# Nanobody variants against a Pseudomonas anti-sigma factor antagonist

## Target and starting design

The target is an anti-sigma factor antagonist from Pseudomonas, possibly a single domain of the full protein. The binding site spans a helix and a neighboring stretch of strand near the N-terminus. The binder is a 126-residue nanobody, numbered sequentially along its chain rather than by an antibody convention. All structures and binding outcomes described here come from computational prediction, not from measurement.

Target sequence: MSPMTYFLNDALVVNLDGELDAKSVHDLRPCFEELADAGKSVVLDMSEVSFIDSSGIGAIVFLYKRLVARQFSVSVIGLRPQPRELFMMLRINKTIACHDNLKAFLGRQAHKVAV

Starting nanobody: DVQLVESGGGLVQAGGSLRVSCAASGRSINDFNMGWFRQAPGKEREFVAAITASSGLRYYADSVKGRFTISRDSAKNTVYLQMNSLKPEDTAVYYCAAGRDRSIEYIDEPGFYDYWGQGTQVTVSS

In silico complex, binder last:
């Protein structure tokens, strides 16, 4: 099942769920390729994601690199314990903005990291 | 060269559910980005939901997220909009649209859709 997205101001919010592993990333890749060409910044809502591995991280980094090259951003909200630990261990949080929730994201939009 | 016919509209109480359908003929719905729009009296036509031809990614207006679900059945060449937790402000004529342009940047813009149905009335009473 493709993820649900919705428009919020100038961004797309993408609701992810379940596990982001090699199997699910294979099914998600066409969606991320489409999002990379959307012409809008993307917020990945990971509040329902229970697990992520290196394949999932790779997919998110792919999206990030594609959007940043077109001067759009990727942000992540709602990291649960396991995904949060992996982001910190791999220092993904130093590259990709992470916020507790959508409200926190909206309050911090003016502080986007310049590339 | 695709014809779209909506059906399933009607009167429903607030909090209720309704499913509207968009039957396509002439060409496959898989060739198009398929969208639902709605128009209430005195208002501009507004985006409700869309499903893309390429990835099947589903897009929603903020006002309907979590309540409405777009889907498609390729075997029946039909797109559906399942509407749950209906509110009086959901009252409108609902239109199905098909767009040949695969770009998703303007998927919420009615001007980027080439083919339209005649609409089906949904009325939500309080």
């Amino acid at each position: 099942m493709s993820p649900m997205t919705y428009f919020l101001n100038d961004a797309l919010v993408v609701n992810l769920d379940g596990e982001l592993d090699a199997k699910s990333v294979h099914d998600l890749r066409p969606c991320f390729e489409e999002l990379a060409d959307a012409g809008k910044s993307v917020v990945l809502d990971m509040s329902e994601v229970s697990f992520i591995d290196s394949s999932g991280i790779g997919a998110i980094v792919f999206l990030y690199k594609r959007l940043v090259a077109r001067q759009f951003s990727v942000s992540v909200i709602g990291l649960r314990p396991q995904p949060r630990e992996l982001f910190m261990m791999l220092r993904i949080n130093k590259t990709i903005a992470c916020h507790d929730n959508l409200k926190a994201f909206l309050g911090r939009q003016a502080h986007k990291v310049a590339v | 060269d695709v014809q779209l016919v909506e059906s399933g509209g009607g009167l429903v109480q607030a909090g209720g559910s309704l499913r509207v359908s968009c039957a396509a003929s002439g060409r496959s719905i898989n060739d198009f980005n398929m969208g639902w729009f709605r128009q209430a009296p005195g208002k501009e036509r507004e985006f409700v939901a869309a499903i893309t031809a390429s990835s099947g990614l589903r897009y929603y207006a903020d006002s309907v997220k979590g309540r409405f679900t777009i889907s498609r059945d390729s075997a029946k060449n039909t797109v559906y909009l399942q509407m749950n937790s209906l509110k009086p402000e959901d009252t409108a004529v609902y239109y199905c649209a098909a767009g040949r342009d695969r770009s998703i940047e303007y998927i919420d813009e009615p001007g980027f859709y080439d083919y339209w149905g005649q609409g089906t009335q949904v009325t939500v009473s309080s």

The starting nanobody lays residues 58 to 60 alongside the target strand, forming backbone hydrogen bonds with target T5 and F7. In CDR2, T52, S54 and S55 hydrogen-bond to target E34 on the helix, while L57 and Y59 rest against largely nonpolar surface. CDR3 reaches target F7 and the end of the helix around A38. Each variant is built on the current lead and compared with it, beginning with this design.

## R58K, R100D and E105A

The first variant combines R to K at position 58, R to D at position 100 and E to A at position 105, and the likely result is a large loss in affinity. No reliable bound structure emerges.

In the current lead, binder R58 hydrogen-bonds to the backbone of target S2 and pairs its own backbone with T5. Binder E105 lies against target G39, and R100 makes no lasting contact. The swaps reverse one charge, remove another and replace a guanidinium group with an amine, so the loss cannot be traced to any one of them. None is kept.

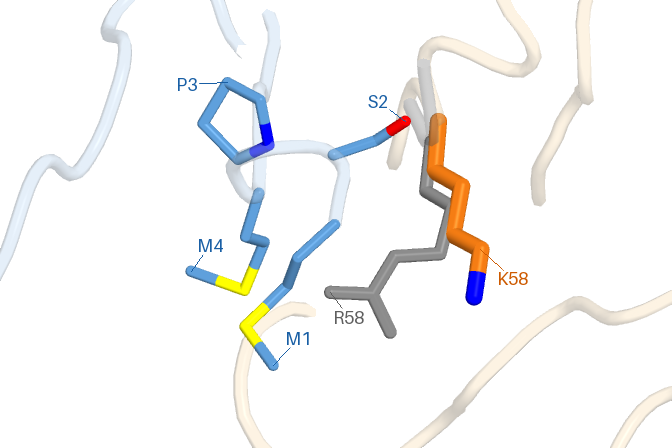
The R to K swap at position 58 is shown near target M1, S2, P3 and M4, with the old side chain in gray, the new one in orange and target residues in blue. In every panel, a dashed line is a polar contact in that particular model; a bond that most other predictions lack is treated as absent in the text.

## E105D

If E to D at position 105 is tested, it should come out far behind the current lead. The variant has no dependable docked arrangement.

Aspartate keeps the negative charge but is one methylene shorter, which might weaken the contact with target G39. That small contact does not explain so large a drop, however. The starting design remains the lead.

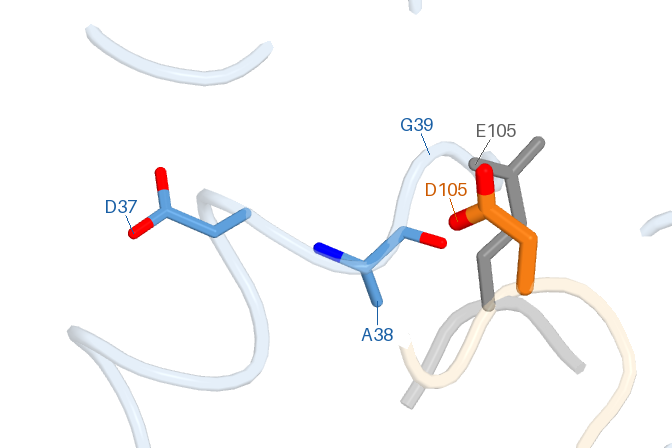
The E to D swap at position 105 is shown beside target D37, A38 and G39.

## L57V

For L to V at position 57, predicted binding is much lower, and the nanobody cannot be placed on the target with confidence.

Binder L57 sits in CDR2 and fits against target P3, C31 and L35, bridging the N-terminal segment and the helix. Valine is also nonpolar but has one carbon fewer, and it probably cannot reach far enough to fill this patch. Leucine stays.

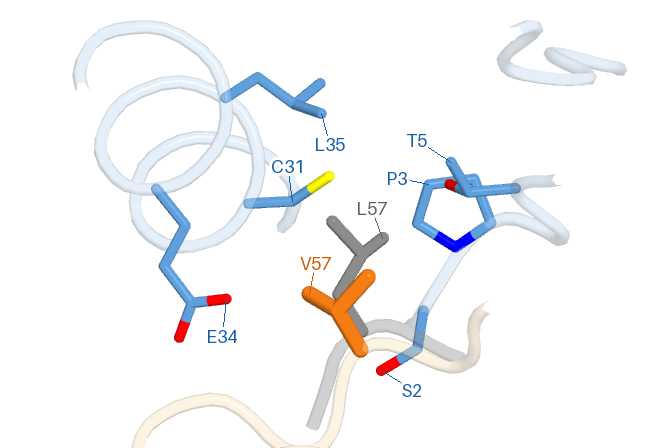
The L to V swap at position 57 is shown among target S2, P3, T5, C31, E34 and L35.

## S55T

The likely effect of S to T at position 55 is a large gain in affinity. Like serine, the threonine rests against target P30, C31 and E34 and hydrogen-bonds to E34. The new contacts appear nearby, where binder Y59 gains a hydrogen bond to target E34 and a nonpolar contact with L35.

Threonine retains the hydroxyl and adds a methyl group that restricts its motion. This plausibly steadies CDR2 in a position that seats Y59 better against the helix. The variant becomes the current lead.

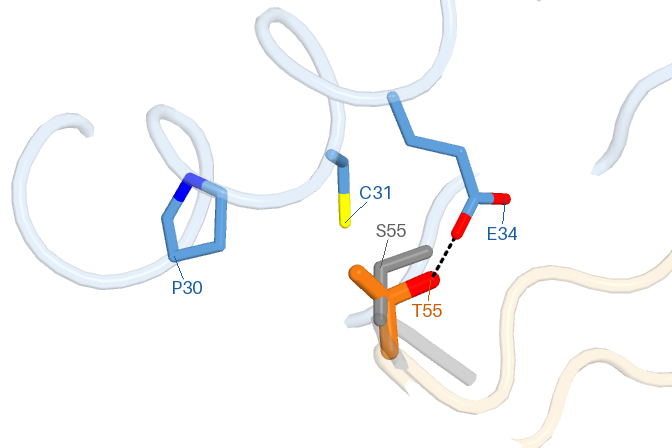
The S to T swap at position 55 is shown against target P30, C31 and E34.

## L57Y

Put to the test, L to Y at position 57 is expected to fall well short of the current lead. It yields no trustworthy complex.

In the lead, binder L57 now touches target E34 as well as P3, C31 and L35. The rigid ring and hydroxyl of tyrosine probably demand more room than this site offers. Together with the valine result, this suggests a narrow size preference. The swap is discarded.

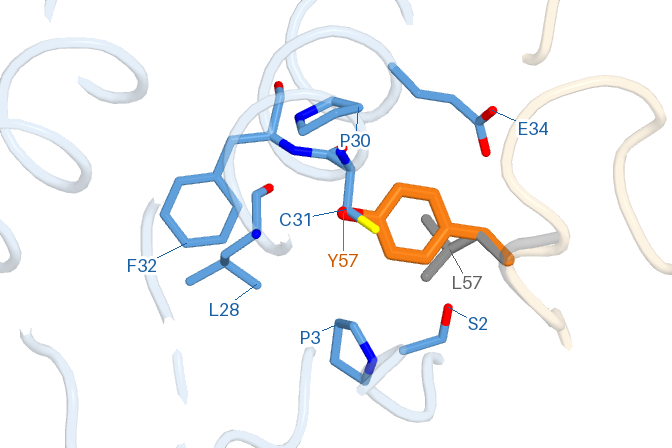
The L to Y swap at position 57 is overlaid on the earlier design's pose, near target P3, P30, C31 and E34.

## Y59H

With Y to H at position 59, modelled binding drops sharply. Binder Y59 covers target T5, F7, L12 and L35 and hydrogen-bonds to E34, whereas histidine makes only a hydrogen bond to T5. Binder L57 picks up contact with target T5, but S54 loses its hydrogen bond to E34.

The smaller, more polar ring appears unable to cover the nonpolar surface between strand and helix or to reach the glutamate. Tyrosine is retained.

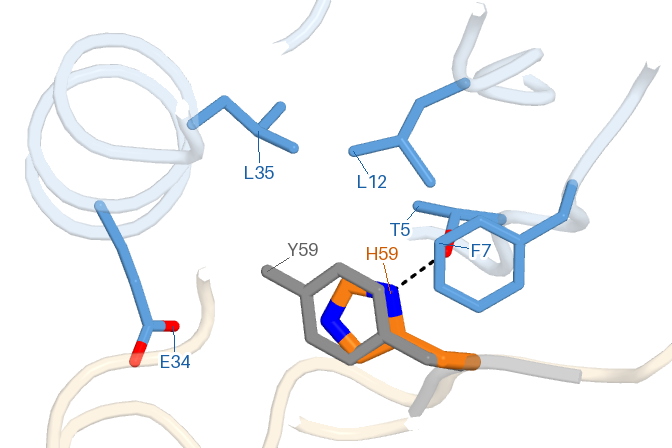
The Y to H swap at position 59 is shown with target T5, F7, L12, E34 and L35.

## E105R

Swapping E to R at position 105 probably makes no real difference to affinity. In the current lead, binder E105 lies against target A38 and G39 and forms a salt bridge with R70. Arginine gives up that bridge and only grazes target D37, A38 and G39.

Tolerance of a charge reversal suggests that the salt bridge contributes little, perhaps because it sits at the exposed rim of the interface. It also leaves the earlier aspartate result, obtained on the starting design, unexplained. The lead is unchanged.

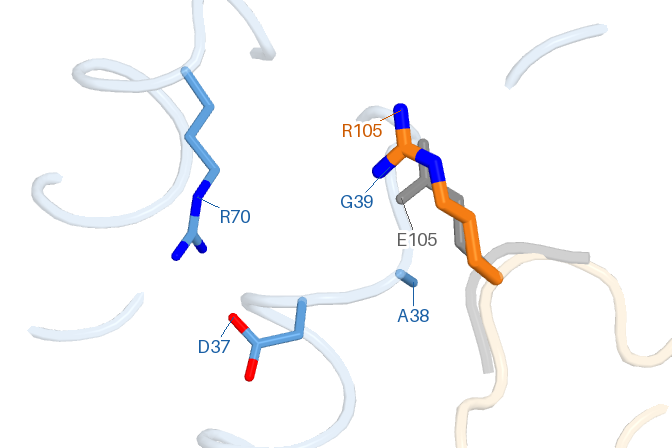
The E to R swap at position 105 is shown near target D37, A38, G39 and R70.

## T55S, E105M and F112R

A variant carrying T to S at position 55, E to M at position 105 and F to R at position 112 should finish far behind the current lead.

Serine keeps the hydrogen bond to target E34 but no longer nestles against that residue. Binder L57 also loses contact with E34, and Y59 loses its hydrogen bond to it, although R58 regains its bond to the target S2 backbone. Methionine brushes target D37, A38 and G39 without the R70 salt bridge, and neither residue at position 112 holds a contact.

The return to serine is a plausible contributor, since it undoes a swap that helped on its own, but the other two may share responsibility. All three are dropped.

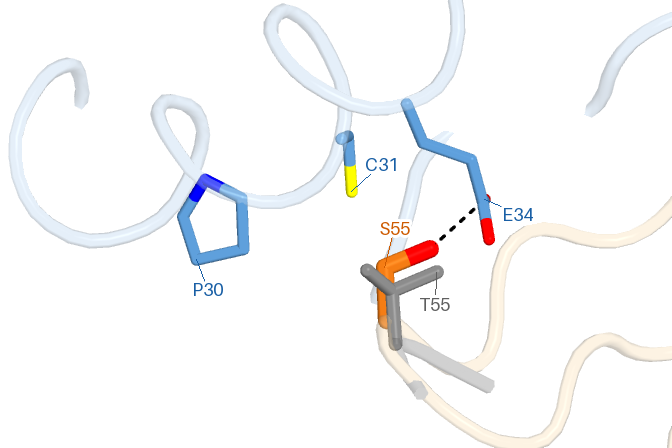
The T to S swap at position 55 is shown against target P30, C31 and E34.

## I104V

For I to V at position 104, predicted binding is higher. Both side chains sit in CDR3 and lie against target E34 and A38, so the contacts do not account for the gain.

Valine keeps the branched, nonpolar character with one carbon fewer, and it may fit more comfortably against this part of the helix. The variant becomes the current lead, now carrying T55 and V104.

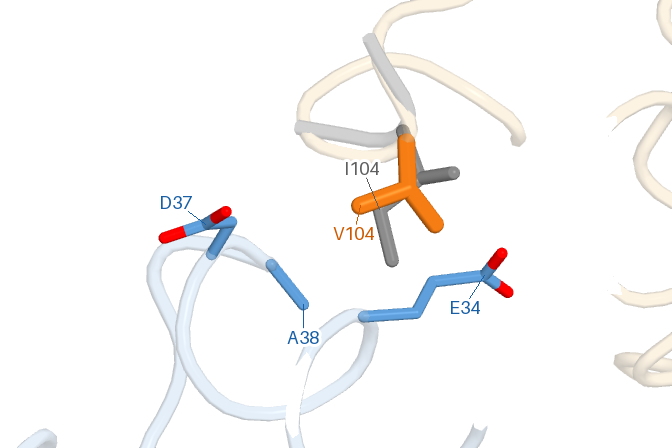
The I to V swap at position 104 is shown beside target E34, D37 and A38.

## T52I, L57N and R58I

Combining T to I at position 52, L to N at position 57 and R to I at position 58 probably costs a great deal of affinity. No convincing binding mode is found.

Isoleucine at 52 lacks the hydroxyl that bonds to target E34, and asparagine brings a polar amide to the largely nonpolar patch at target P3, C31 and L35. Position 58 pairs with target T5 through its backbone, which isoleucine could in principle still do. The first two swaps offer the clearer chemical explanations, but none is isolated and none is carried forward.

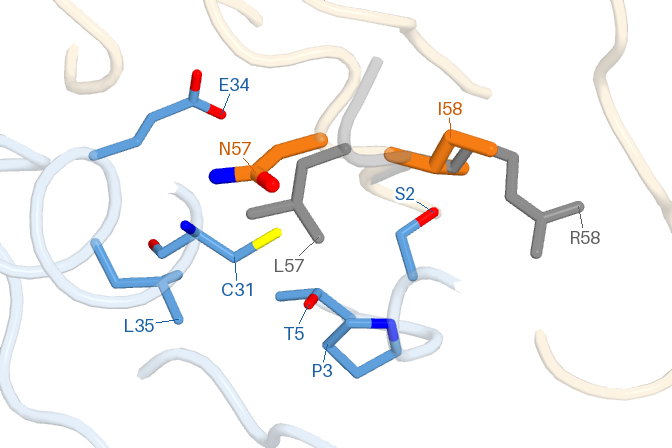
The L to N swap at position 57 and R to I swap at position 58 are overlaid on the earlier design's pose, near target P3, T5, C31, E34 and L35.

## S54Y, L57R and E105F

If S to Y at position 54, L to R at position 57 and E to F at position 105 are tested together, they should trail the current lead by a wide margin. The bound orientation is left unresolved.

Tyrosine replaces a compact hydrogen-bond partner of target E34 with a bulky ring. Arginine puts a long, charged chain where leucine meets target P3, C31 and L35, and phenylalanine cannot form the salt bridge with target R70. Crowding in CDR2 is a reasonable inference, though the individual effects are unknown. The lead stands.

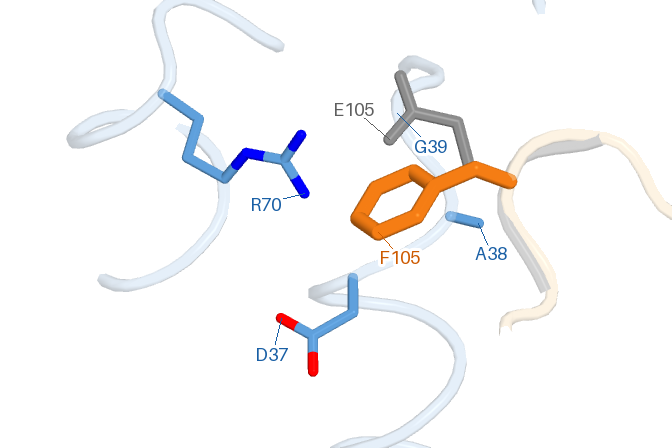
The E to F swap at position 105 is overlaid on the earlier design's pose, near target D37, A38, G39 and R70.

## L57I

With L to I at position 57, computed binding holds steady. Isoleucine meets the same target residues as leucine: P3, C31, E34 and L35. Binder T55 and R58 gain backbone-related hydrogen bonds with target S2, and R58 adds one with T5, while Y59 loses contact with T5.

Isoleucine matches leucine in volume and hydrophobicity, which probably explains why it is tolerated where valine and tyrosine are not. The added hydrogen bonds bring no net predicted benefit, so leucine stays.

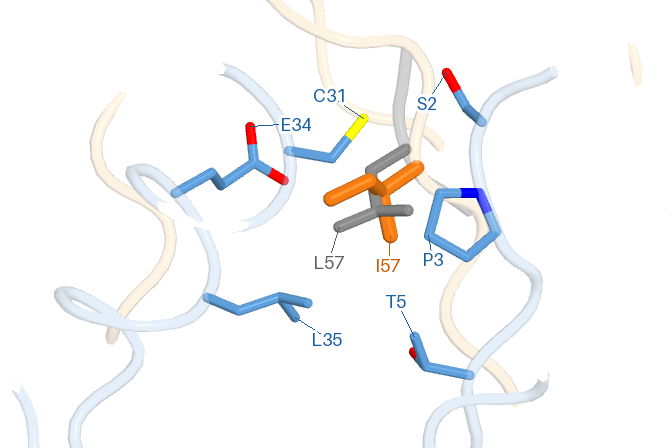
The L to I swap at position 57 is shown among target S2, P3, T5, C31, E34 and L35.

## R58K, E105R and Y106G

The likely result of R to K at position 58, E to R at position 105 and Y to G at position 106 is a gain in affinity.

Lysine preserves the backbone pairing with target T5. Arginine rests on target A38 but gives up the G39 contact and the R70 salt bridge. Binder Y106 has no stable contact, and the glycine that replaces it comes just within reach of target A38.

Glycine may let CDR3 settle differently, but the contacts do not explain the gain and no single swap can be credited. The arginine swap was neutral alone in an earlier lead. The lysine swap also appeared in the first variant, so it is evidently not harmful in every setting. All three enter the current lead.

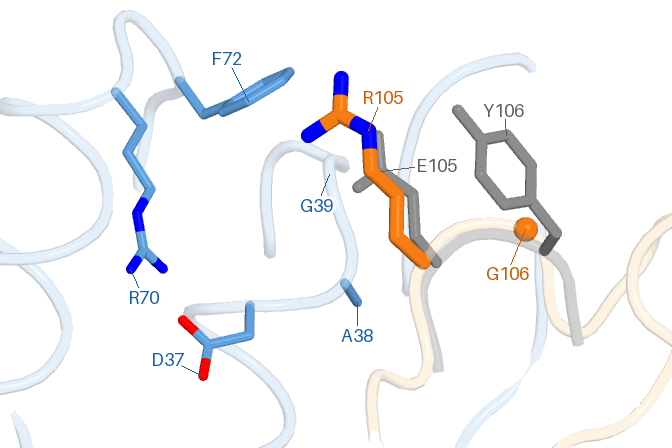
The E to R swap at position 105 and Y to G swap at position 106 are shown near target D37, A38, G39, R70 and F72.

## T52I, L57P and Y59F

Tested as a set, T to I at position 52, L to P at position 57 and Y to F at position 59 are expected to land far below the current lead. The variant has no well-defined position on the target.

The swaps at 52 and 59 each remove a hydroxyl that bonds to target E34, although phenylalanine could still cover target F7, L12 and L35. Proline shortens the side chain facing target P3, C31 and L35 and constrains the backbone just before the strand pairing. Any of these could contribute, and none is kept.

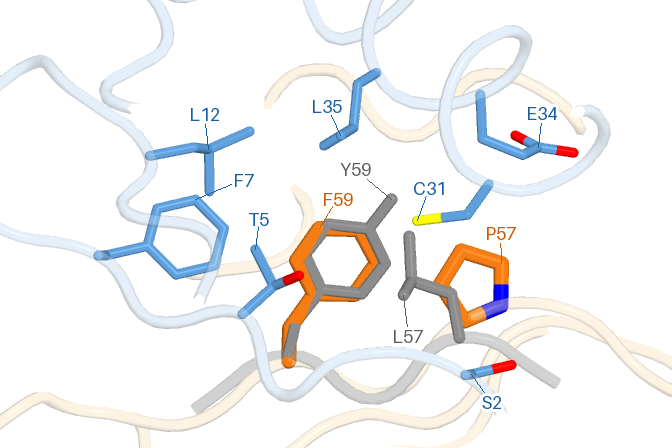
The Y to F swap at position 59 and L to P swap at position 57 are shown with target T5, F7, L12, C31, E34 and L35.

## F32Y

For F to Y at position 32, predicted binding is essentially unchanged. Neither side chain at this CDR1 position makes a persistent contact with the target, so the added hydroxyl presumably has no partner there. Phenylalanine is retained.

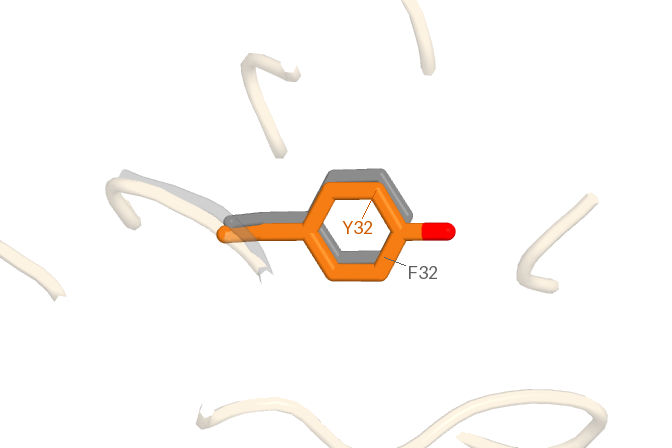
The F to Y swap at position 32 is shown, with no target residue close enough to be drawn.

## The resulting design

The best design overall carries five swaps: S to T at position 55, R to K at 58, I to V at 104, E to R at 105 and Y to G at 106. It is predicted to bind far better than the starting nanobody, and its interface is modelled with confidence.

Final nanobody: DVQLVESGGGLVQAGGSLRVSCAASGRSINDFNMGWFRQAPGKEREFVAAITASTGLKYYADSVKGRFTISRDSAKNTVYLQMNSLKPEDTAVYYCAAGRDRSVRGIDEPGFYDYWGQGTQVTVSS

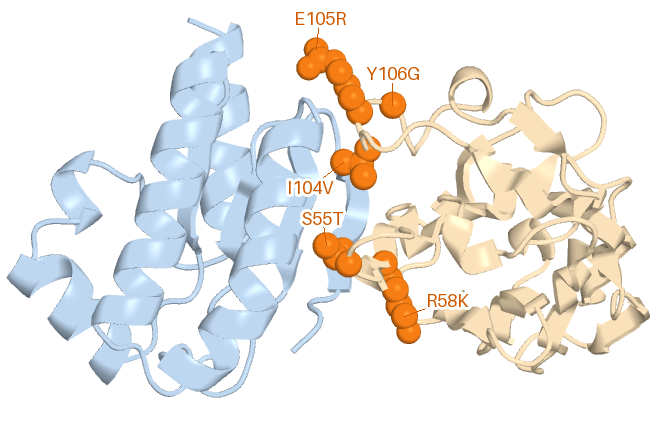
The final complex is shown with the target in pale blue, the binder in pale orange and the side chains that differ from the start as orange spheres.

## What this target wants from a binder

The predictions favor a CDR2 that surrounds target E34 with hydroxyl groups, supplied by binder T52, S54, T55 and Y59. Threonine is strongly preferred to serine at 55. Tyrosine suits 59, where it both reaches E34 and covers target F7, L12 and L35. Position 57 favors a nonpolar side chain of leucine or isoleucine size against target P3, C31 and L35.

Along the target strand, the favored designs keep the backbone pairing of binder residues 58 and 60 with T5 and F7. Binder F47, I107 and D108 also contact target F7, and K65 engages Y6, although these positions were not varied. In CDR3, valine is preferred to isoleucine at 104. Position 105 accepts glutamate or arginine, with no apparent need for the salt bridge to target R70, while K58 and G106 are supported only in combination with R105.

The predictions argue against valine or tyrosine at 57, histidine at 59 and, at least in the starting design, aspartate at 105. Removing or crowding the hydroxyls around target E34 and placing a polar residue or proline at 57 also look unfavorable, though much of that evidence comes from combined swaps.